Interviewer: The target is a CENP-V/GFA domain-containing protein: MSSILHGGCLCGAVHYRVHGQPFHVTHCHCVSCRKASGAAFVTWFTVRLIELEWLGEKPLFYHSSTAALRGFCPHCGATLSYQHESDPDDIDLTAASLDMPDVLVPEFHIWWQDHISWGEPQQQAVLPVHARSRD

The starting binder is an antibody Fv: VH: EVQLVESGGGLVQPGGSLRLSCAASGFTFSFFFMNWVRQAPGKGLEWVGQIESKQFGYTTHYAESVKGRFTISRDDSKNSLYLQMNSLKTEDTAVYYCARYSERLQNGIDYWGQGTTVTVSS VL: DIVMTQTPLSLSVTPGQPASISCKSSQSLLFLGVYDALNWVLQKPGQSPQRLIYEASERSSGVPDRFSGSGSGTDFTLKISRVEAEDVGVYYCMQTRKLITFGQGTKLEIK

Predicted complex (target, then binder):
Amino acid sequence: MSSILHGGCLCGAVHYRVHGQPFHVTHCHCVSCRKASGAAFVTWFTVRLIELEWLGEKPLFYHSSTAALRGFCPHCGATLSYQHESDPDDIDLTAASLDMPDVLVPEFHIWWQDHISWGEPQQQAVLPVHARSRD
Amino acid sequence: EVQLVESGGGLVQPGGSLRLSCAASGFTFSFFFMNWVRQAPGKGLEWVGQIESKQFGYTTHYAESVKGRFTISRDDSKNSLYLQMNSLKTEDTAVYYCARYSERLQNGIDYWGQGTTVTVSS
Amino acid sequence: DIVMTQTPLSLSVTPGQPASISCKSSQSLLFLGVYDALNWVLQKPGQSPQRLIYEASERSSGVPDRFSGSGSGTDFTLKISRVEAEDVGVYYCMQTRKLITFGQGTKLEIK
């Protein structure tokens, strides 16, 4: 039995529904993911392209290479998706764009060779935690 | 305001060489792939080749009919595209167009130059 | 190589009447389920080519809404809802899925 997951961008203009089980839940540290999102790494989950339904407006798509597309909200800029010709039946979605992201369990770090030295909490000394903004 | 202006066409004998230029203005030239497309008298459009943008490493691609004889290059500091044509054949007689290609958004050739005429005859 | 086949190769139309041009590709032009890599190009007499349609169905800036593109995968159509005298010329479909290939062209004339 497949579950149905919902997610979307910050402003609500682009949202989606997934009819299937996510796989390859990974933290990607590659330079391209870091620069496209502005984050130290991006957590992705993969579904079959046929299982994904874009709702509302469609994402705008940017060719990050001749073989790759990165989808984002044209209104708020939220990073949503990645597709590559090497896996043409699959699509990656940002785990943080899910309405209920805690249902995912990350499995791997990939492109660790590109990681930012301070970007992974397990790799550095324990930092102070504030439940909200500092001070 | 996008403009593409070809030059360097002319009459040349078979086996000869010719260098075409395309001056670009009104856009950030280094962001775009550039193409040469030709049209023989009374015939349809034929793609000649492409050079990718700086971000993509300036990789070149050629139609089989010109591979090994033609070389595409660009100089982003001068907003210029070039076509070096060697070992010319009568079959290369055509109007040659400079064409801007948008890889990223609105995929395809979005602007064409006026063309320059190359005539290869003895 | 992706082969592009246009039909008809010649079309004679009474002003104000619709026109339709078909284009078939030897391989799918759909890129990753997102867009079809097909352009429609018009070359008016004595002029350079100009783009009408990109991504199979999107009109370029300044192109009148009487032009519409449709289709997906391997079968594409350009329609002109009401042909005007200025529409005379040769229409090419052009694939951008793998480098660039043009169709043979369809010559549109007014009778």

Where do they meet?

Designer: Mainly along target residues L60 to L69, and around Q83 to P88. Target residues have no prefix, while H: and L: mark the antibody's heavy and light chains, each numbered sequentially. The heavy CDR loops reach L60, Y62, H63, S65 and T66. CDR-L1 lies over F61, L69 and their neighbours, and L:R97 forms a salt bridge with E85. All structures and binding effects here are computed, and none has been tested experimentally.

Interviewer: Is L:Y35P likely to harm binding?

Designer: Yes, it is predicted to be very harmful. L:Y35, in CDR-L1, hydrogen-bonds to H63, and with proline there is no reliable model of the complex. Proline cannot make that bond and restricts the backbone, so it may also distort the loop.

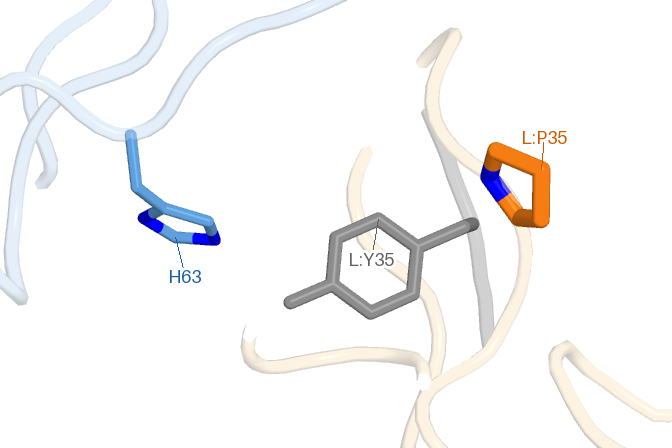
L:Y35P is overlaid on the earlier pose near H63, with the old side chain gray, the new one orange and the target's residues blue. Throughout, dashed lines are the polar contacts of just the one model drawn; the text follows the consensus of the predictions, so the two can differ.

Interviewer: Would H:R104F+L:F31Y tighten or loosen the grip on the target?

Designer: Loosen it greatly, by prediction. H:R104, in CDR-H3, lies against Y62 and hydrogen-bonds to it, while L:F31 nestles among H63, A67, L69 and E85. The variant has no convincing placement. Losing arginine's polar group or crowding in a hydroxyl could each be responsible.

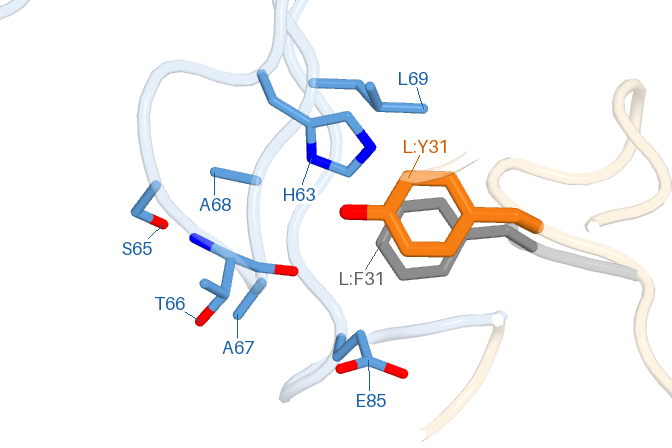
L:F31Y is overlaid on the earlier pose beside H63, A67, L69 and E85.

Interviewer: Would H:Q55G count as an affinity-maturing mutation?

Designer: Yes, predicted affinity rises, making this the best design so far. The CDR-H2 glutamine only grazes Y62 and S64, and glycine makes no lasting contact. However, H:R104 gains hydrogen bonds to the backbone of H63 and S64. Removing the side chain may let CDR-H3 settle against that strand.

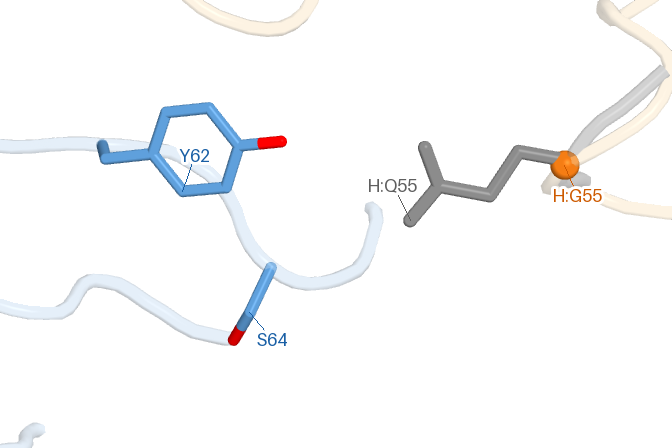
H:Q55G is shown with Y62 and S64.

Interviewer: On that background, is L:G33W+L:V34Y worth pursuing?

Designer: No, it is expected to bind far worse. L:G33 brushes L49, and L:V34 rests on the hydrophobic pair F61 and L69. With two large rings there, no dependable binding arrangement emerges, perhaps because CDR-L1 lacks the room.

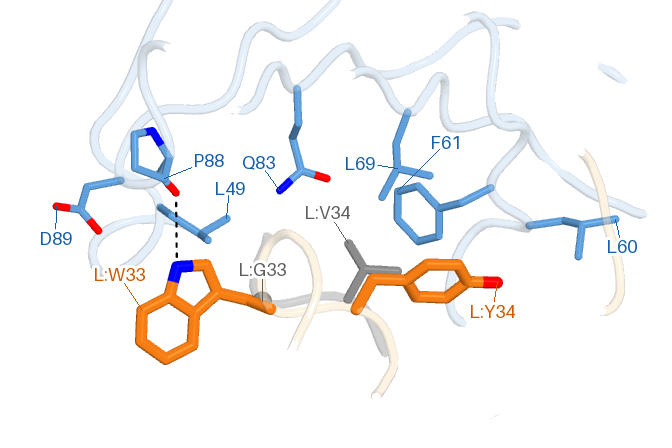
L:G33W+L:V34Y is shown with L49, F61, L69 and Q83.

Interviewer: Is H:L105S+L:Y35L a poorer binder than the best design so far?

Designer: Yes, a much poorer one in the predictions. H:L105 leans on L60 and Y62, while L:Y35 touches and hydrogen-bonds to H63. Serine offers less hydrophobic surface and leucine has no hydroxyl. Either loss could matter, but the variant's contacts are too uncertain to tell.

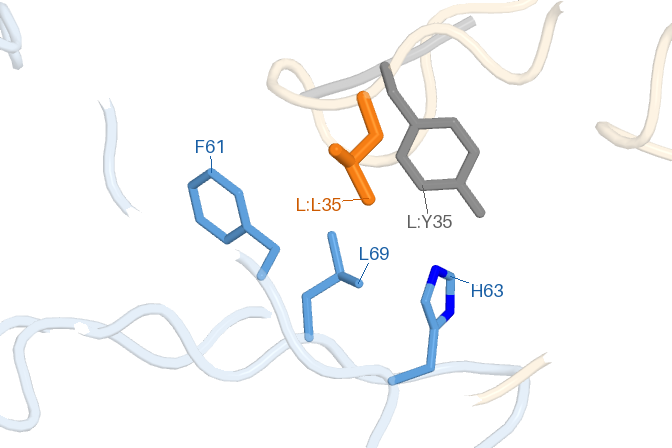
L:Y35L is shown with F61, H63 and L69.

Interviewer: Is H:R104M+L:F31I likely to hurt binding?

Designer: Yes, the predicted damage is large, and the variant cannot be placed with confidence. Methionine cannot reproduce the side-chain hydrogen bonding of H:R104 along Y62 to S64. Isoleucine replaces the flat ring of L:F31 with a branched shape that may fit poorly between H63 and L69.

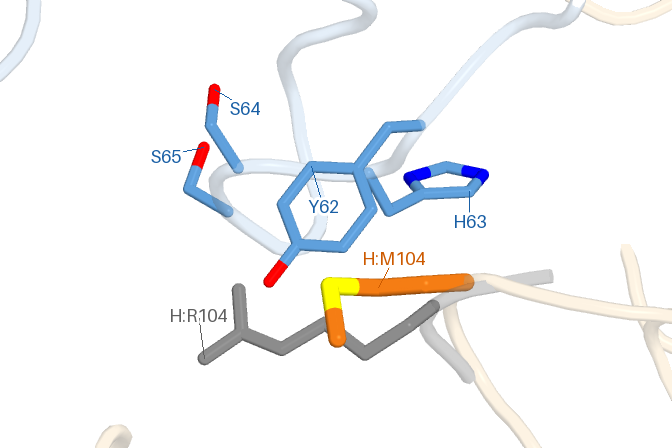
H:R104M is overlaid on the earlier pose beside Y62, H63, S64 and S65.

Interviewer: Would H:E103Y strengthen or weaken the hold?

Designer: Weaken it, as modelled. Tyrosine at this CDR-H3 position keeps glutamate's contact and hydrogen bond with H63, and also touches T66 and bonds to its backbone. But H:F33 loses T66, and H:R104 loses its bond to the S64 backbone. The ring seems to gain contacts at its neighbours' expense.

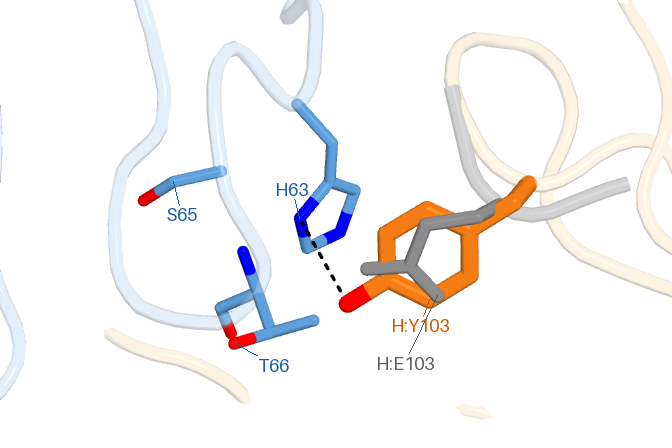
H:E103Y is shown with H63, S65 and T66.

Interviewer: Would H:E103S+H:I109M mature affinity?

Designer: Yes, computed affinity improves, and both mutations join H:Q55G. Serine gives up the hydrogen bond to H63 and only skims it, while neither H:I109 nor H:M109 holds a contact with the target. The contacts don't explain the gain. Avoiding a partly buried charge might help, but neither mutation can be credited alone.

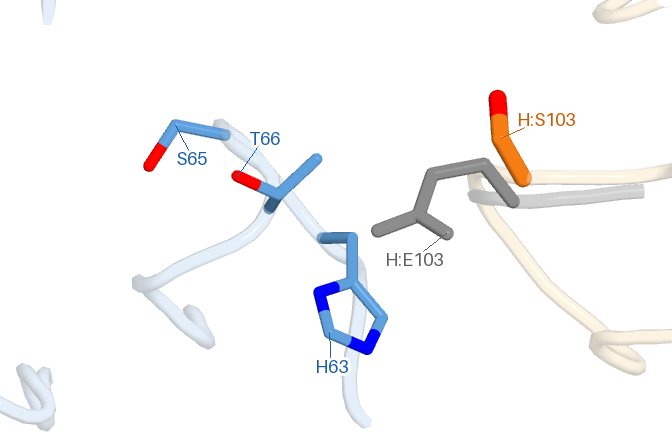
H:E103S is shown with H63, S65 and T66.

Interviewer: Is L:V34F worth taking further?

Designer: No, predicted binding is far worse. Valine sits against F61 and L69, whereas phenylalanine leaves no trustworthy bound structure. Both are hydrophobic, so this single mutation suggests that size and shape matter here.

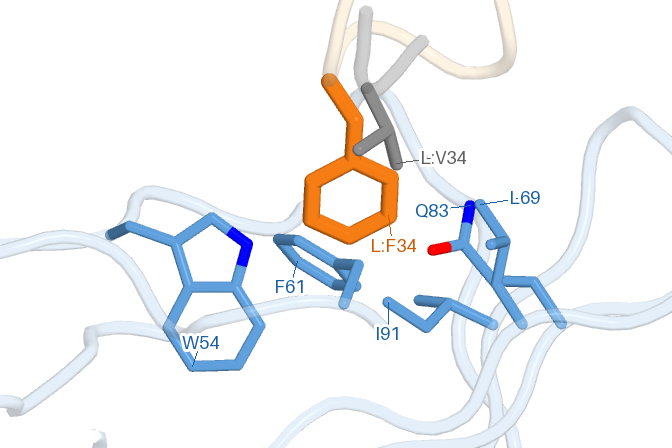
L:V34F is overlaid on the earlier pose near W54, F61, L69 and Q83.

Interviewer: Does H:S103Y+H:R104Y bind more poorly than the best design so far?

Designer: Yes, far more poorly, according to the prediction. H:S103 hardly meets H63, but H:R104 has hydrogen bonds along Y62 to S64, and where the tyrosines would sit is unresolved. Adjacent rings may crowd the loop, which would fit the earlier setback with H:E103Y.

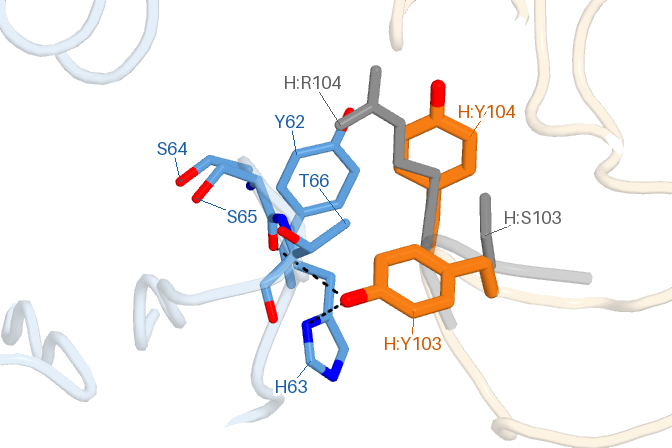
H:S103Y+H:R104Y is shown with target residues Y62 to T66.

Interviewer: Is H:Y101R+H:R104Y likely to be harmful?

Designer: No, it is predicted to help, and it becomes the best design so far. H:Y104 trades arginine's hydrogen bonds for packing against L60, F61, Y62 and F72, a hydrophobic patch that suits an aromatic ring. H:Q106 gains a hydrogen bond to the F61 backbone, H:F56 reaches S64, and H:L105 shifts from L60 to H63, though L:L32 loses L69.

Neither H:Y101 nor H:R101 steadily touches the target, so any contribution is probably indirect. Since H:R104Y also appears in the previous design, its value seems to depend on its neighbours.

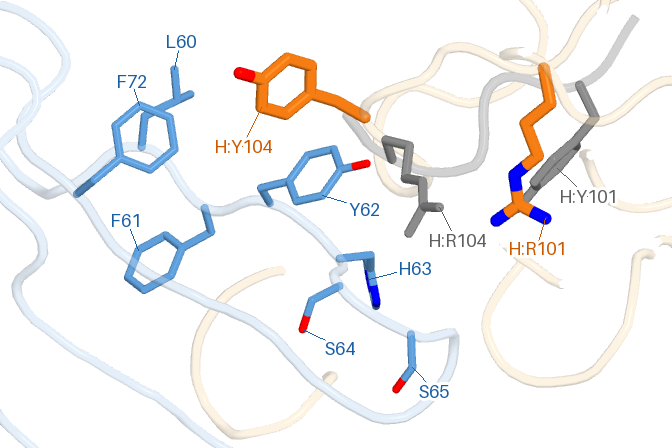
H:Y101R+H:R104Y is shown with L60, F61, Y62 and F72.

Interviewer: Would H:L105T+L:A37G tighten or loosen the grip?

Designer: Loosen it sharply, in the model. Threonine keeps only a trace of leucine's contact with H63, and H:Y104 loses L60, F61 and F72, although L:L32 regains L69. Leucine may help hold the tyrosine in place. Neither L:A37 nor L:G37 has a stable target contact, but glycine could make CDR-L1 more flexible.

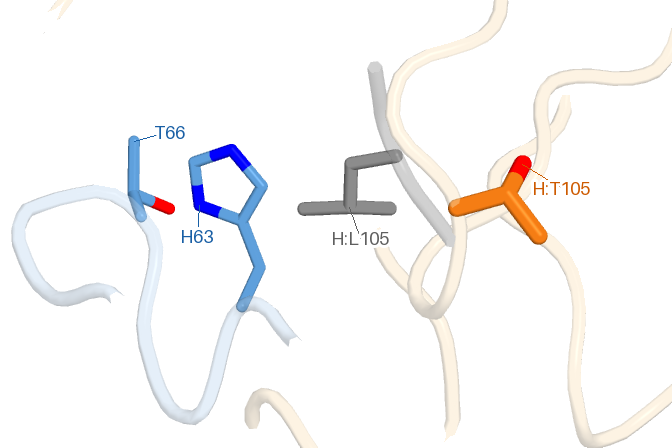
H:L105T is shown with H63 and T66.

Interviewer: Would H:F56H+L:V34W be considered affinity-maturing?

Designer: No, it erodes predicted affinity severely. Histidine exchanges the packing of H:F56 on S64, S65 and T66 for hydrogen bonds to the H63 and S64 backbone. Tryptophan keeps valine's F61 and L69 contacts, adds W54 and P59, and hydrogen-bonds to Q83. Those additions don't account for the decline, which may reflect strain from the larger ring or the lost phenylalanine packing.

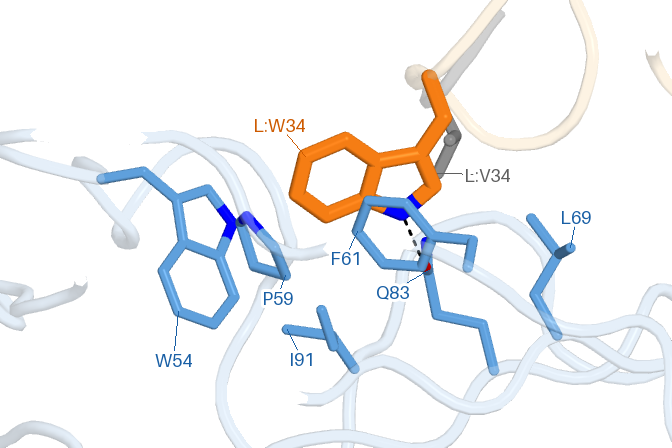
L:V34W is shown with W54, P59, F61, L69 and Q83.

Interviewer: Is L:G33M+L:V34R worth pursuing for binding?

Designer: No, it is expected to bind much worse, and no clear bound arrangement appears. Methionine adds bulk where glycine just reaches L49, and arginine brings a charge where valine meets F61 and L69. Either could unsettle the loop.

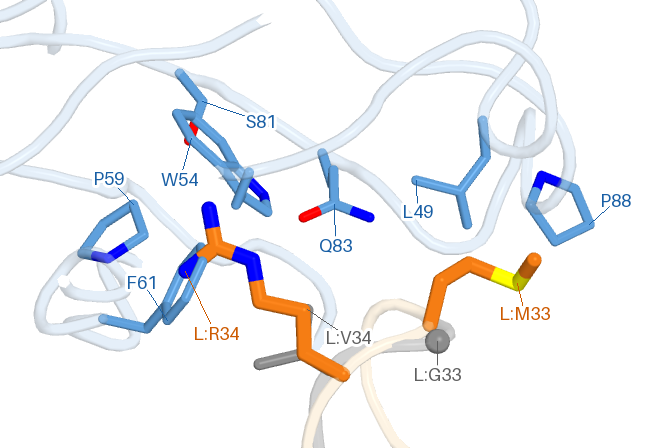
L:G33M+L:V34R is overlaid on the earlier pose near L49, F61 and Q83.

Interviewer: Which design is best overall?

Designer: The one carrying H:Q55G+H:Y101R+H:E103S+H:R104Y+H:I109M, with the light chain unchanged. It is predicted to bind far better than the start, with moderate confidence in the modelled interface.

Its sequence is: VH: EVQLVESGGGLVQPGGSLRLSCAASGFTFSFFFMNWVRQAPGKGLEWVGQIESKGFGYTTHYAESVKGRFTISRDDSKNSLYLQMNSLKTEDTAVYYCARRSSYLQNGMDYWGQGTTVTVSS VL: DIVMTQTPLSLSVTPGQPASISCKSSQSLLFLGVYDALNWVLQKPGQSPQRLIYEASERSSGVPDRFSGSGSGTDFTLKISRVEAEDVGVYYCMQTRKLITFGQGTKLEIK

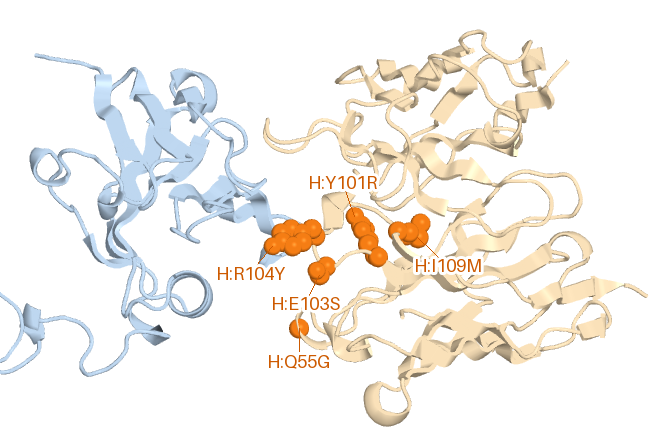
The whole final complex has the target pale blue, the binder pale orange and the side chains that differ from the start as orange spheres.

Interviewer: What does this target want from a binder?

Designer: On the heavy chain, the predictions favor aromatic packing: H:Y104 on L60, F61, Y62 and F72, H:F56 along S64 to T66, and H:F33 on T66. Hydrophobic H:L105 covers H63, and polar H:Q106 bonds to the F61 backbone. They also favor small residues at H:G55 and H:S103. The serine's gain comes only together with H:M109, however, and that of H:Y104 only with H:R101.

On the light chain, they favor keeping the L:F31 ring among H63, A67, L69 and E85, aliphatic L:L32 against Q83 to E85 and P88, and compact L:V34 on F61 and L69. L:Y35 supplies a hydrogen bond to H63, and L:R97 a positive charge for E85.

They argue against tyrosine in place of H:S103, bulky or charged replacements for L:V34, and proline for L:Y35. Enlarging L:G33 or making H:L105 small and polar also looks unfavorable, though that evidence comes only from paired mutations.